Interviewer: The target is SSU ribosomal protein S30P/sigma 54 modulation protein, from Gammaproteobacteria: MIIDITSKSIDITPTIRERIENRFAKLEKPQIPLIKPQVIITREKQDYKVEAKIGVPNGQLFASEQHEDLYAAINGLGHKLERQLRRHHTKPITERVDSSLDVNQSASSNL

The starting binder is a nanobody, numbered sequentially along its chain: QVQLVESGGGLVQAGGSLRLSCAASGSISSISAMGWYRQAPGKERELVAAIYTSDGDTYYADSVKGRFTISRDNAKNTVYLQMNSLKPEDTAVYYCAAERRRSVDLYWGQGTQVTVSS

Predicted structure:
Amino acid sequence: MIIDITSKSIDITPTIRERIENRFAKLEKPQIPLIKPQVIITREKQDYKVEAKIGVPNGQLFASEQHEDLYAAINGLGHKLERQLRRHHTKPITERVDSSLDVNQSASSNL
Amino acid sequence: QVQLVESGGGLVQAGGSLRLSCAASGSISSISAMGWYRQAPGKERELVAAIYTSDGDTYYADSVKGRFTISRDNAKNTVYLQMNSLKPEDTAVYYCAAERRRSVDLYWGQGTQVTVSS
């Protein structure tokens, strides 16, 4: 999987790149390919902010996470994306309470 | 300030095993990841395996998956690389590295030679 990983504030080390690539590989399902995934990393004072934009069939996902440990931020980002993917493909009528403007909208990083 | 001391390299026949050790000391609470890199003659240094402090998850390069295992002993602040089914292509200097949480700078060990004869 090719992921566009960028930062203006830190160098993207092999350890960082591989963590992100492996995390995103775990998100991908046969019926839900990840399209042009992008990750932006920003160093902010005492924290790292990680942001993702990912295309999926019938939509887009956005997520953001912040933590003093970069790898914890990447982990939290992955969990948010995983939850969005599950909601996108398992939204039975009775359980759609947190995305009232549903299925016909691009997914976003927890507006 | 982190110090890394590597051990366990040597000469081994193809199909054999070695275990590398990397003991970390100093400001170890500031480490976000530890890993092993290797550099063969005429090649660039490459990441072989890593273990992340935040959740203990691991990474392996495709060339070593199923043969190498990284592990950590938190009580000893030591990371191990168990290398099984060694091939001549695994011949390299193996370096332990630790990544700082705040700056992502890498600290490096001195390197230990691994030579796999056919």

Designer: All structures and effects on binding here are computed predictions, not measurements.

Interviewer: Does the Y52K+R101Y mutant lose or gain affinity relative to the starting binder?

Designer: It is predicted to lose a great deal. In the parent, binder Y52 lies against target R19 and Y71 and hydrogen-bonds to the backbone of target T15, while the backbone of binder R101 bonds to target Y48. The mutant has no reliable pose, so I can't say which substitution does the damage.

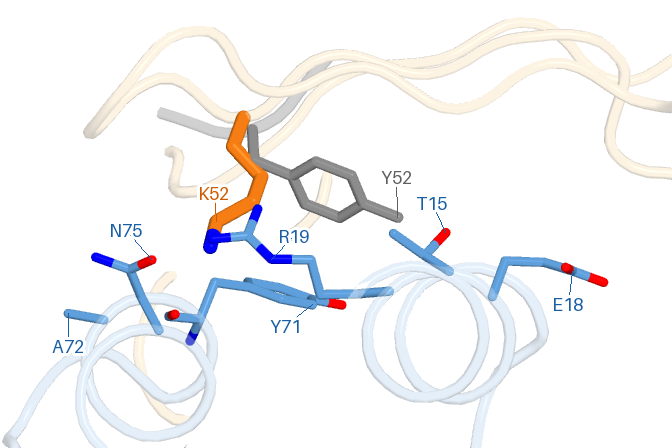
Y52K is overlaid on the parent's pose near target T15, R19 and Y71, with the old side chain gray, the new one orange and target residues blue. These views use one predicted model apiece and draw its polar contacts as dashes; the text follows the consensus of the predictions, so the two can differ.

Interviewer: If S32T+R101Q were made, would it lose grip on the target?

Designer: Yes, its modelled grip loosens. Binder T32 keeps the contact with target Y71 and adds D69. Binder Q101 rests against target E68, giving up the arginine's contact with target D69 and its backbone hydrogen bond to Y48. That loss may matter, but neither substitution is seen alone.

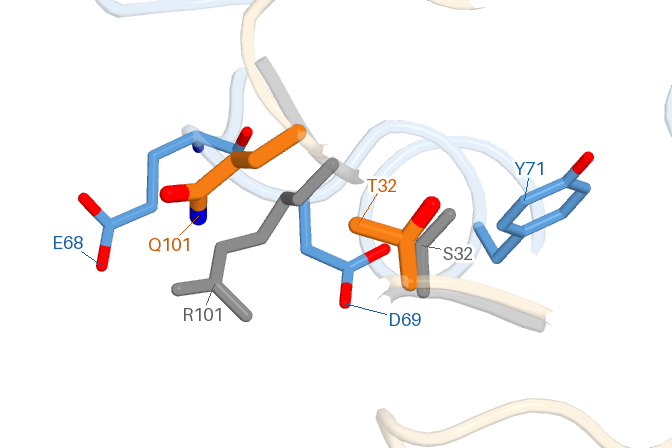
S32T+R101Q is shown with target E68, D69 and Y71.

Interviewer: Is R101G likely to make the binder stickier?

Designer: Yes, it is predicted to be stickier, and it becomes the parent. This CDR3 position trades its hydrogen bond to target Y48 for a backbone-to-backbone bond with target L70. Having no side chain, glycine may let the loop settle in a way that arginine and glutamine cannot. Binder D55 also gains a salt bridge to target R23.

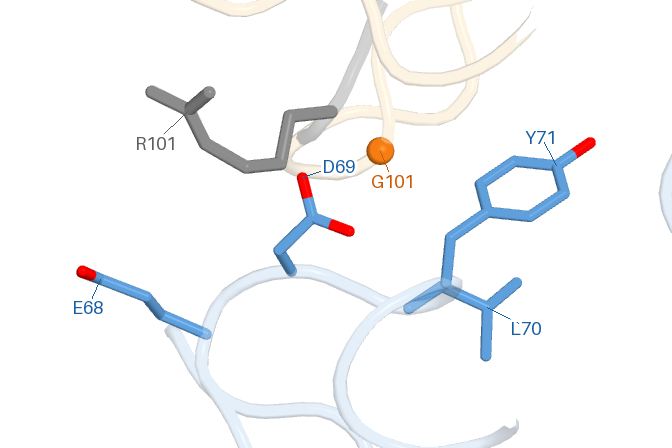
R101G is shown with target E68, D69, L70 and Y71.

Interviewer: True or false: R102F would cost some binding.

Designer: True, and the predicted loss is large. In this parent, binder R102 forms a salt bridge with target E68 and a backbone hydrogen bond to target Y48. Phenylalanine cannot pair with a charge, which may contribute, although the mutant can't be placed confidently enough to check.

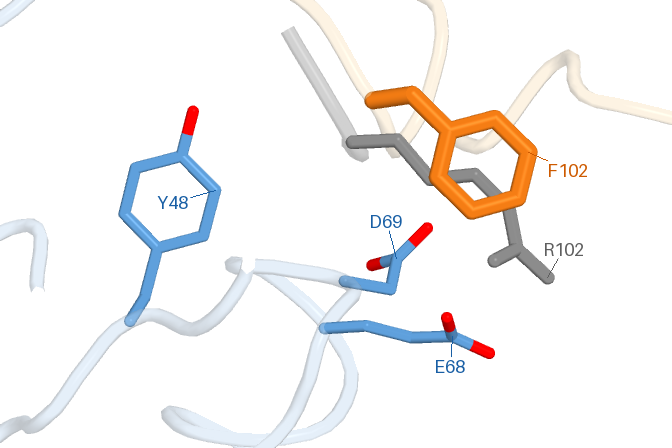
R102F is overlaid on the parent's pose near target Y48, E68 and D69.

Interviewer: Does V104F lose or gain affinity against the parent?

Designer: It gains predicted affinity and is carried forward. Binder V104, in CDR3, touches only target Y48 in the parent, whereas phenylalanine reaches target I10, I16, Y48 and L70. These form a largely hydrophobic pocket, which the broad ring probably fills better than the short valine does.

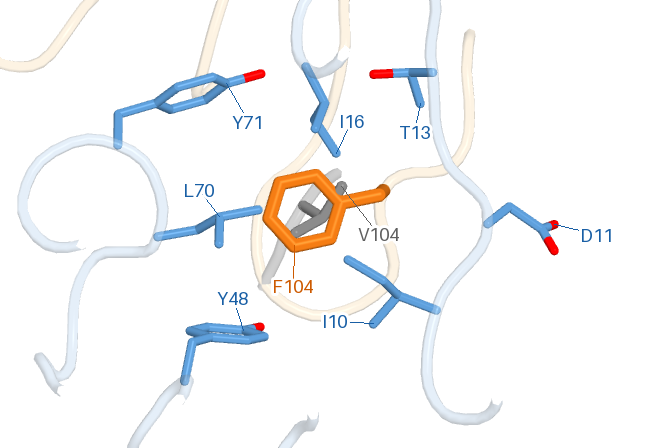
V104F is shown among target I10, I16, Y48 and L70.

Interviewer: Would Y52H+D55P loosen the binder's grip?

Designer: Yes, the computed grip is far looser. The binder adopts a different pose, with H52 against target P14 and E18, where tyrosine meets target T15, R19 and Y71. Binder P55 loses the aspartate's salt bridge to target R19 and finds no lasting partner. Proline may also distort CDR2, but either substitution could cause the shift.

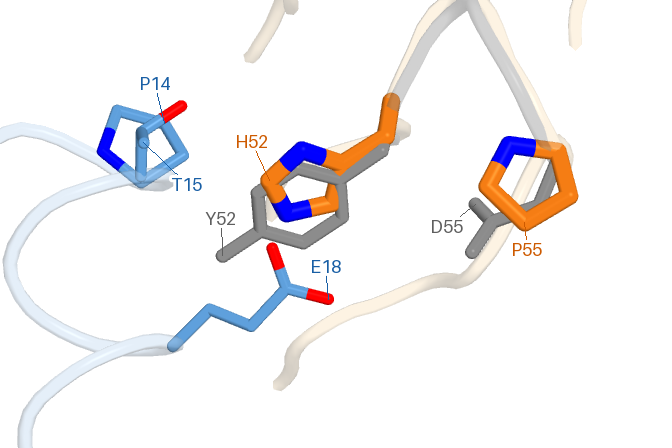
Y52H+D55P is shown near target P14, T15 and E18, with the parent laid onto the new pose.

Interviewer: Is F104M likely to give a stickier binder?

Designer: No, it is predicted to be much less sticky. Methionine still touches target I16, Y48 and L70, and exchanges target I10 for Y71. So modest a change in contacts hardly explains the size of the drop. My inference is that this pocket prefers a rigid, flat ring to a flexible chain, even a hydrophobic one.

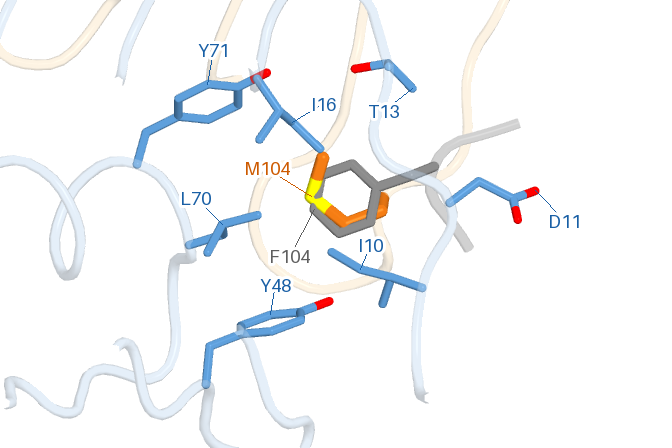
F104M is shown among target I10, I16, Y48, L70 and Y71.

Interviewer: True or false: Y52I+F104V would give up some binding.

Designer: True, predicted binding falls sharply. Binder I52 retains only target Y71, losing the tyrosine's contacts with T15 and R19. Binder V104 stays in the pocket but no longer reaches target L70. Returning to valine undoes an earlier gain, so it plausibly contributes, while the isoleucine's share is unknown.

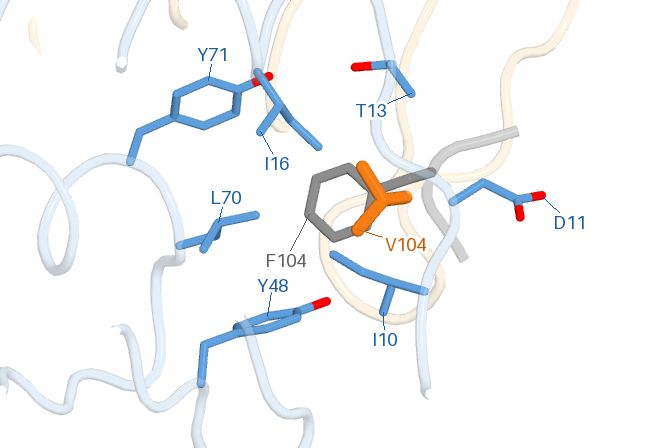
F104V is shown among target I10, I16, Y48 and L70.

Interviewer: Which way does affinity move with D55W?

Designer: Steeply down, in the prediction. Binder D55 forms a salt bridge with target R19, on a positively charged face of a helix. Tryptophan removes the complementary charge and adds considerable bulk. Either could be responsible, and no dependable pose emerges to distinguish them.

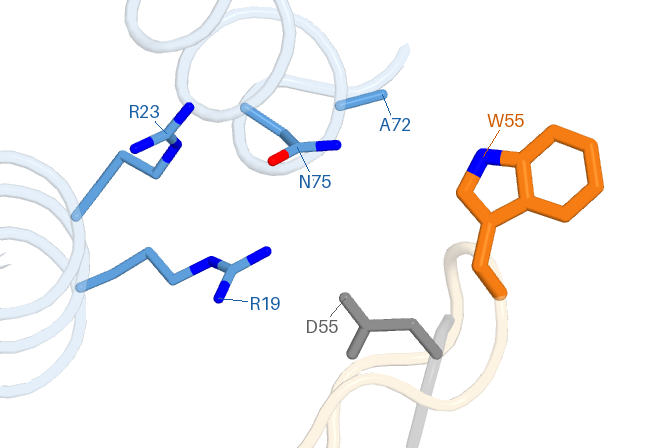
D55W is shown with target R19, R23, A72 and N75.

Interviewer: If Y52E+R102K were made, would its grip slacken?

Designer: Yes, it is expected to slacken greatly. Glutamate puts a charge where the ring of binder Y52 nestles against target T15, R19 and Y71. Lysine preserves the charge of binder R102, but perhaps not its hydrogen bond to the backbone of target K45. Both ideas are tentative, because the mutant's placement is uncertain.

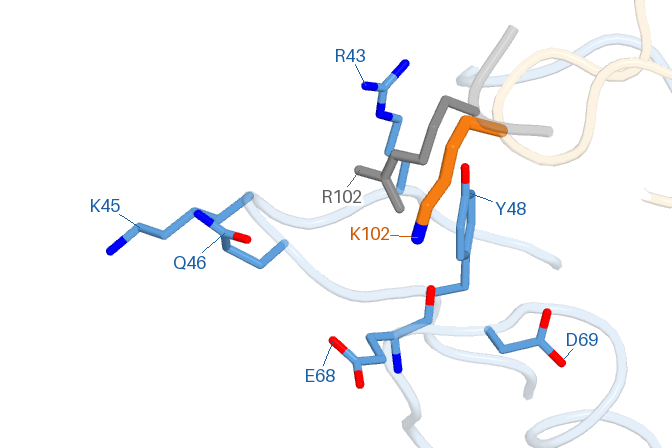
R102K is overlaid on the parent's pose near target R43, K45 and Y48.

Interviewer: Should S54I+F104Y make the binder stickier?

Designer: Yes, it is modelled as stickier, and both substitutions enter the parent. Binder S54 only grazes the target, whereas isoleucine offers a nonpolar surface to target Y71 and A72. Binder Y104 keeps a ring against target Y48 and L70, meets Y71 too, and adds a hydrogen bond to the L70 backbone. Both changes look useful, so I can't assign the credit.

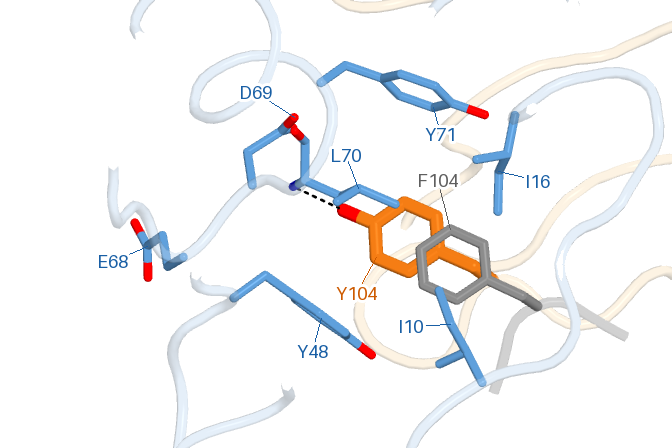
F104Y is shown with target Y48, L70 and Y71.

Interviewer: True or false: I54L+D57S would cost some binding.

Designer: False; predicted binding is about the same, and the parent stays. Binder L54 covers target Y71 and A72 just as isoleucine does, suggesting that the exact branching matters little. Binder S57 hydrogen-bonds to target R19, which the aspartate only brushes, but the pair brings no net benefit.

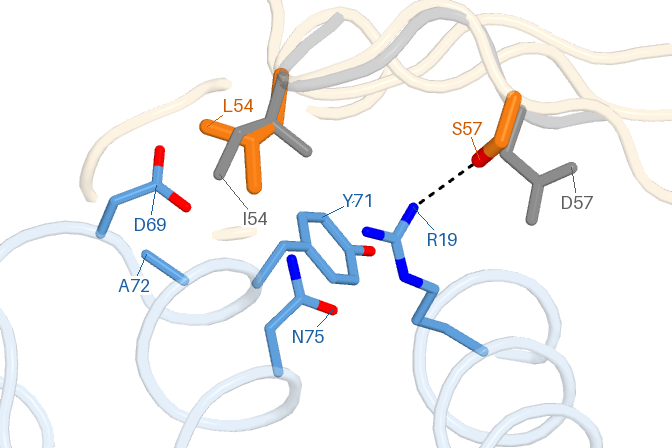
I54L+D57S is shown with target R19, Y71 and A72.

Interviewer: Does Y52D+R102P gain affinity or lose it?

Designer: It loses heavily in predicted affinity. Aspartate is short and charged, a poor substitute for the surface that binder Y52 lays against target R19 and Y71. Binder R102 uses its backbone to bond with target R43 and Y48, an arrangement that proline could disturb. With no trustworthy pose for the mutant, these remain inferences.

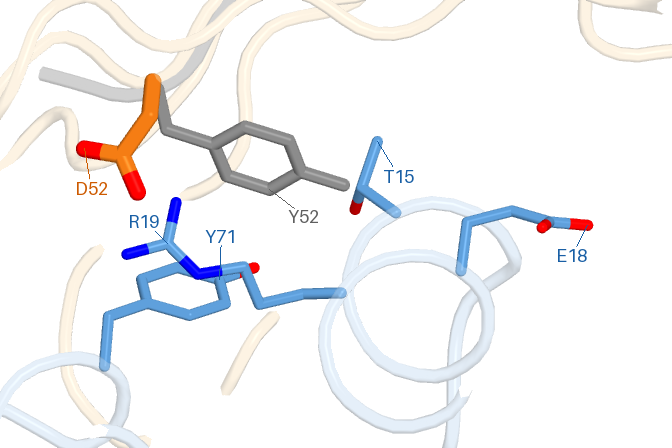
Y52D is overlaid on the parent's pose near target T15, R19 and Y71.

Interviewer: Would the binder lose its hold with Y104R?

Designer: Yes, its modelled hold is far weaker. Arginine lies along target I16, Y48 and L70 and hydrogen-bonds to target T13 and the D11 backbone, but the tyrosine's bond to the L70 backbone is gone. The new bonds probably can't repay the cost of removing the ring and putting a charge in a greasy pocket.

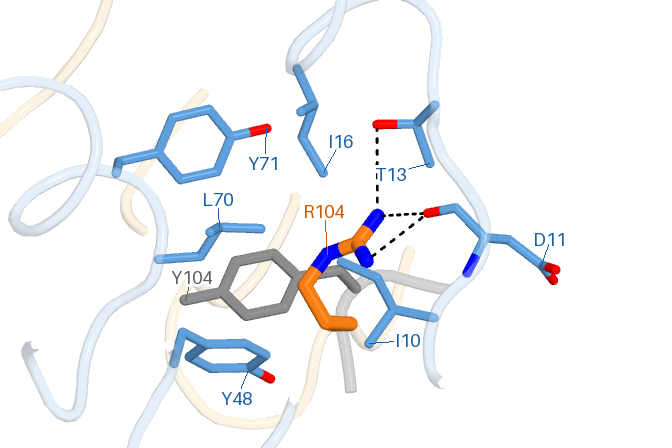
Y104R is shown with target D11, T13, I16, Y48 and L70.

Interviewer: Is Y52L likely to increase stickiness?

Designer: No, it is predicted to be about unchanged, so the parent keeps tyrosine. Leucine still leans on target R19 and Y71 but loses target T15, including the hydrogen bond. Meanwhile binder A50 picks up target T15, and binder Y59 bonds to target R19. The tyrosine's hydrogen bond therefore seems dispensable when enough packing survives and its neighbours adjust.

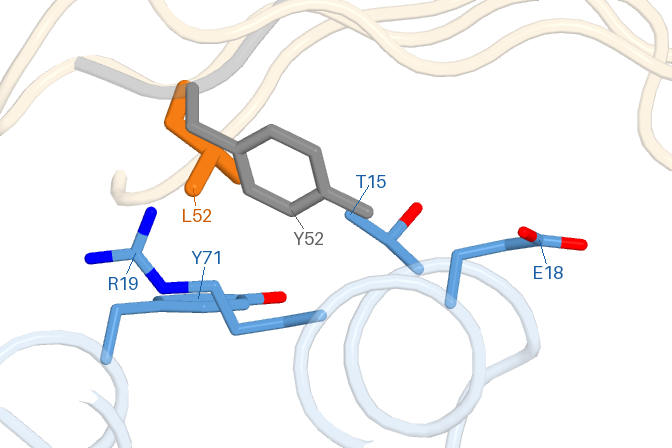
Y52L is shown with target T15, E18, R19 and Y71.

Interviewer: True or false: D57E+R100S would sacrifice some binding.

Designer: False; it gains predicted binding and becomes the parent. Binder D57 scarcely reaches target R19, but glutamate, one carbon longer, forms salt bridges with target R19, R23 and K26. Binder position 100 has no persistent target contact before or after. The extra reach is the likelier explanation, although removing the arginine could help indirectly.

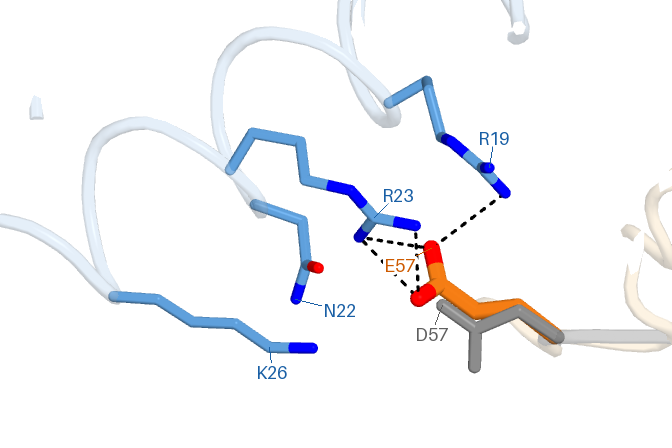
D57E is shown with target R19, N22, R23 and K26.

Interviewer: Does I54Y lose or gain affinity relative to that parent?

Designer: Neither, by the prediction, and isoleucine stays. Tyrosine keeps target Y71 and A72 and extends to target N75, while binder E57 loses its salt bridge to target R19. The two effects may cancel, or the added contact may simply be worth little.

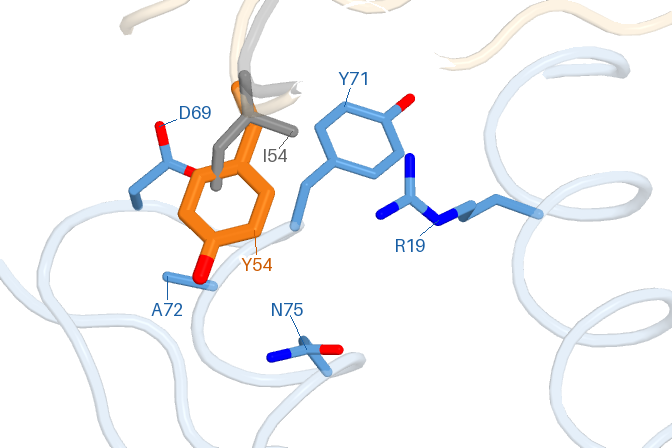
I54Y is shown with target R19, Y71, A72 and N75.

Interviewer: Which design comes out best overall?

Designer: The one carrying S54I+D57E+R100S+R101G+V104Y, which has a confidently modelled interface and is predicted to bind far better than the start: QVQLVESGGGLVQAGGSLRLSCAASGSISSISAMGWYRQAPGKERELVAAIYTIDGETYYADSVKGRFTISRDNAKNTVYLQMNSLKPEDTAVYYCAAESGRSYDLYWGQGTQVTVSS

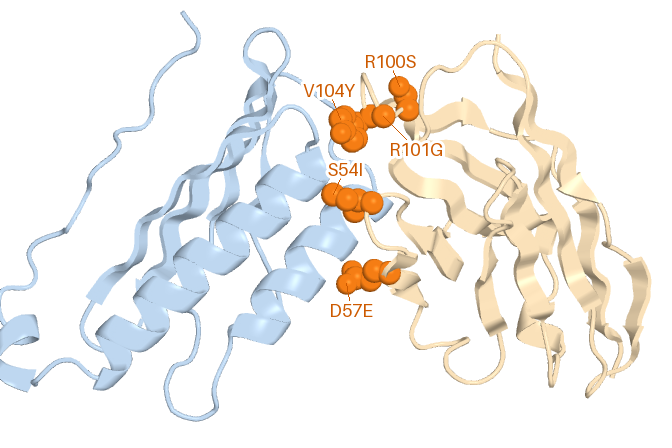
The whole final complex is shown with the target pale blue, the binder pale orange and the side chains that differ from the start as orange spheres.

Interviewer: What does this target want from a binder?

Designer: The predictions favor an aromatic ring at binder position 104, in the pocket around target I16, Y48 and L70. Phenylalanine helps on its own, and tyrosine can also bond to the target backbone. Nearby, they favor glycine at binder 101 and keeping binder R102, whose backbone meets target R43 and Y48.

In CDR2, they favor acidic side chains at 55 and 57 facing target R19, R23 and K26, with glutamate supplying the reach at 57. Binder 52 suits tyrosine or leucine against target R19 and Y71, and binder 54 appears to accept isoleucine, leucine or tyrosine over target Y71 and A72. Binder E99 adds hydrogen bonds to target T13, T15 and Y71, and framework residues Y37, L47 and Y59 cover target P14, T15 and E18, though no mutant tests their importance.

The predictions argue against valine, methionine or arginine at binder 104 and tryptophan at 55. Charged residues at binder 52 and proline at 55 or 102 also look risky, with the caveat that each appears only alongside another substitution.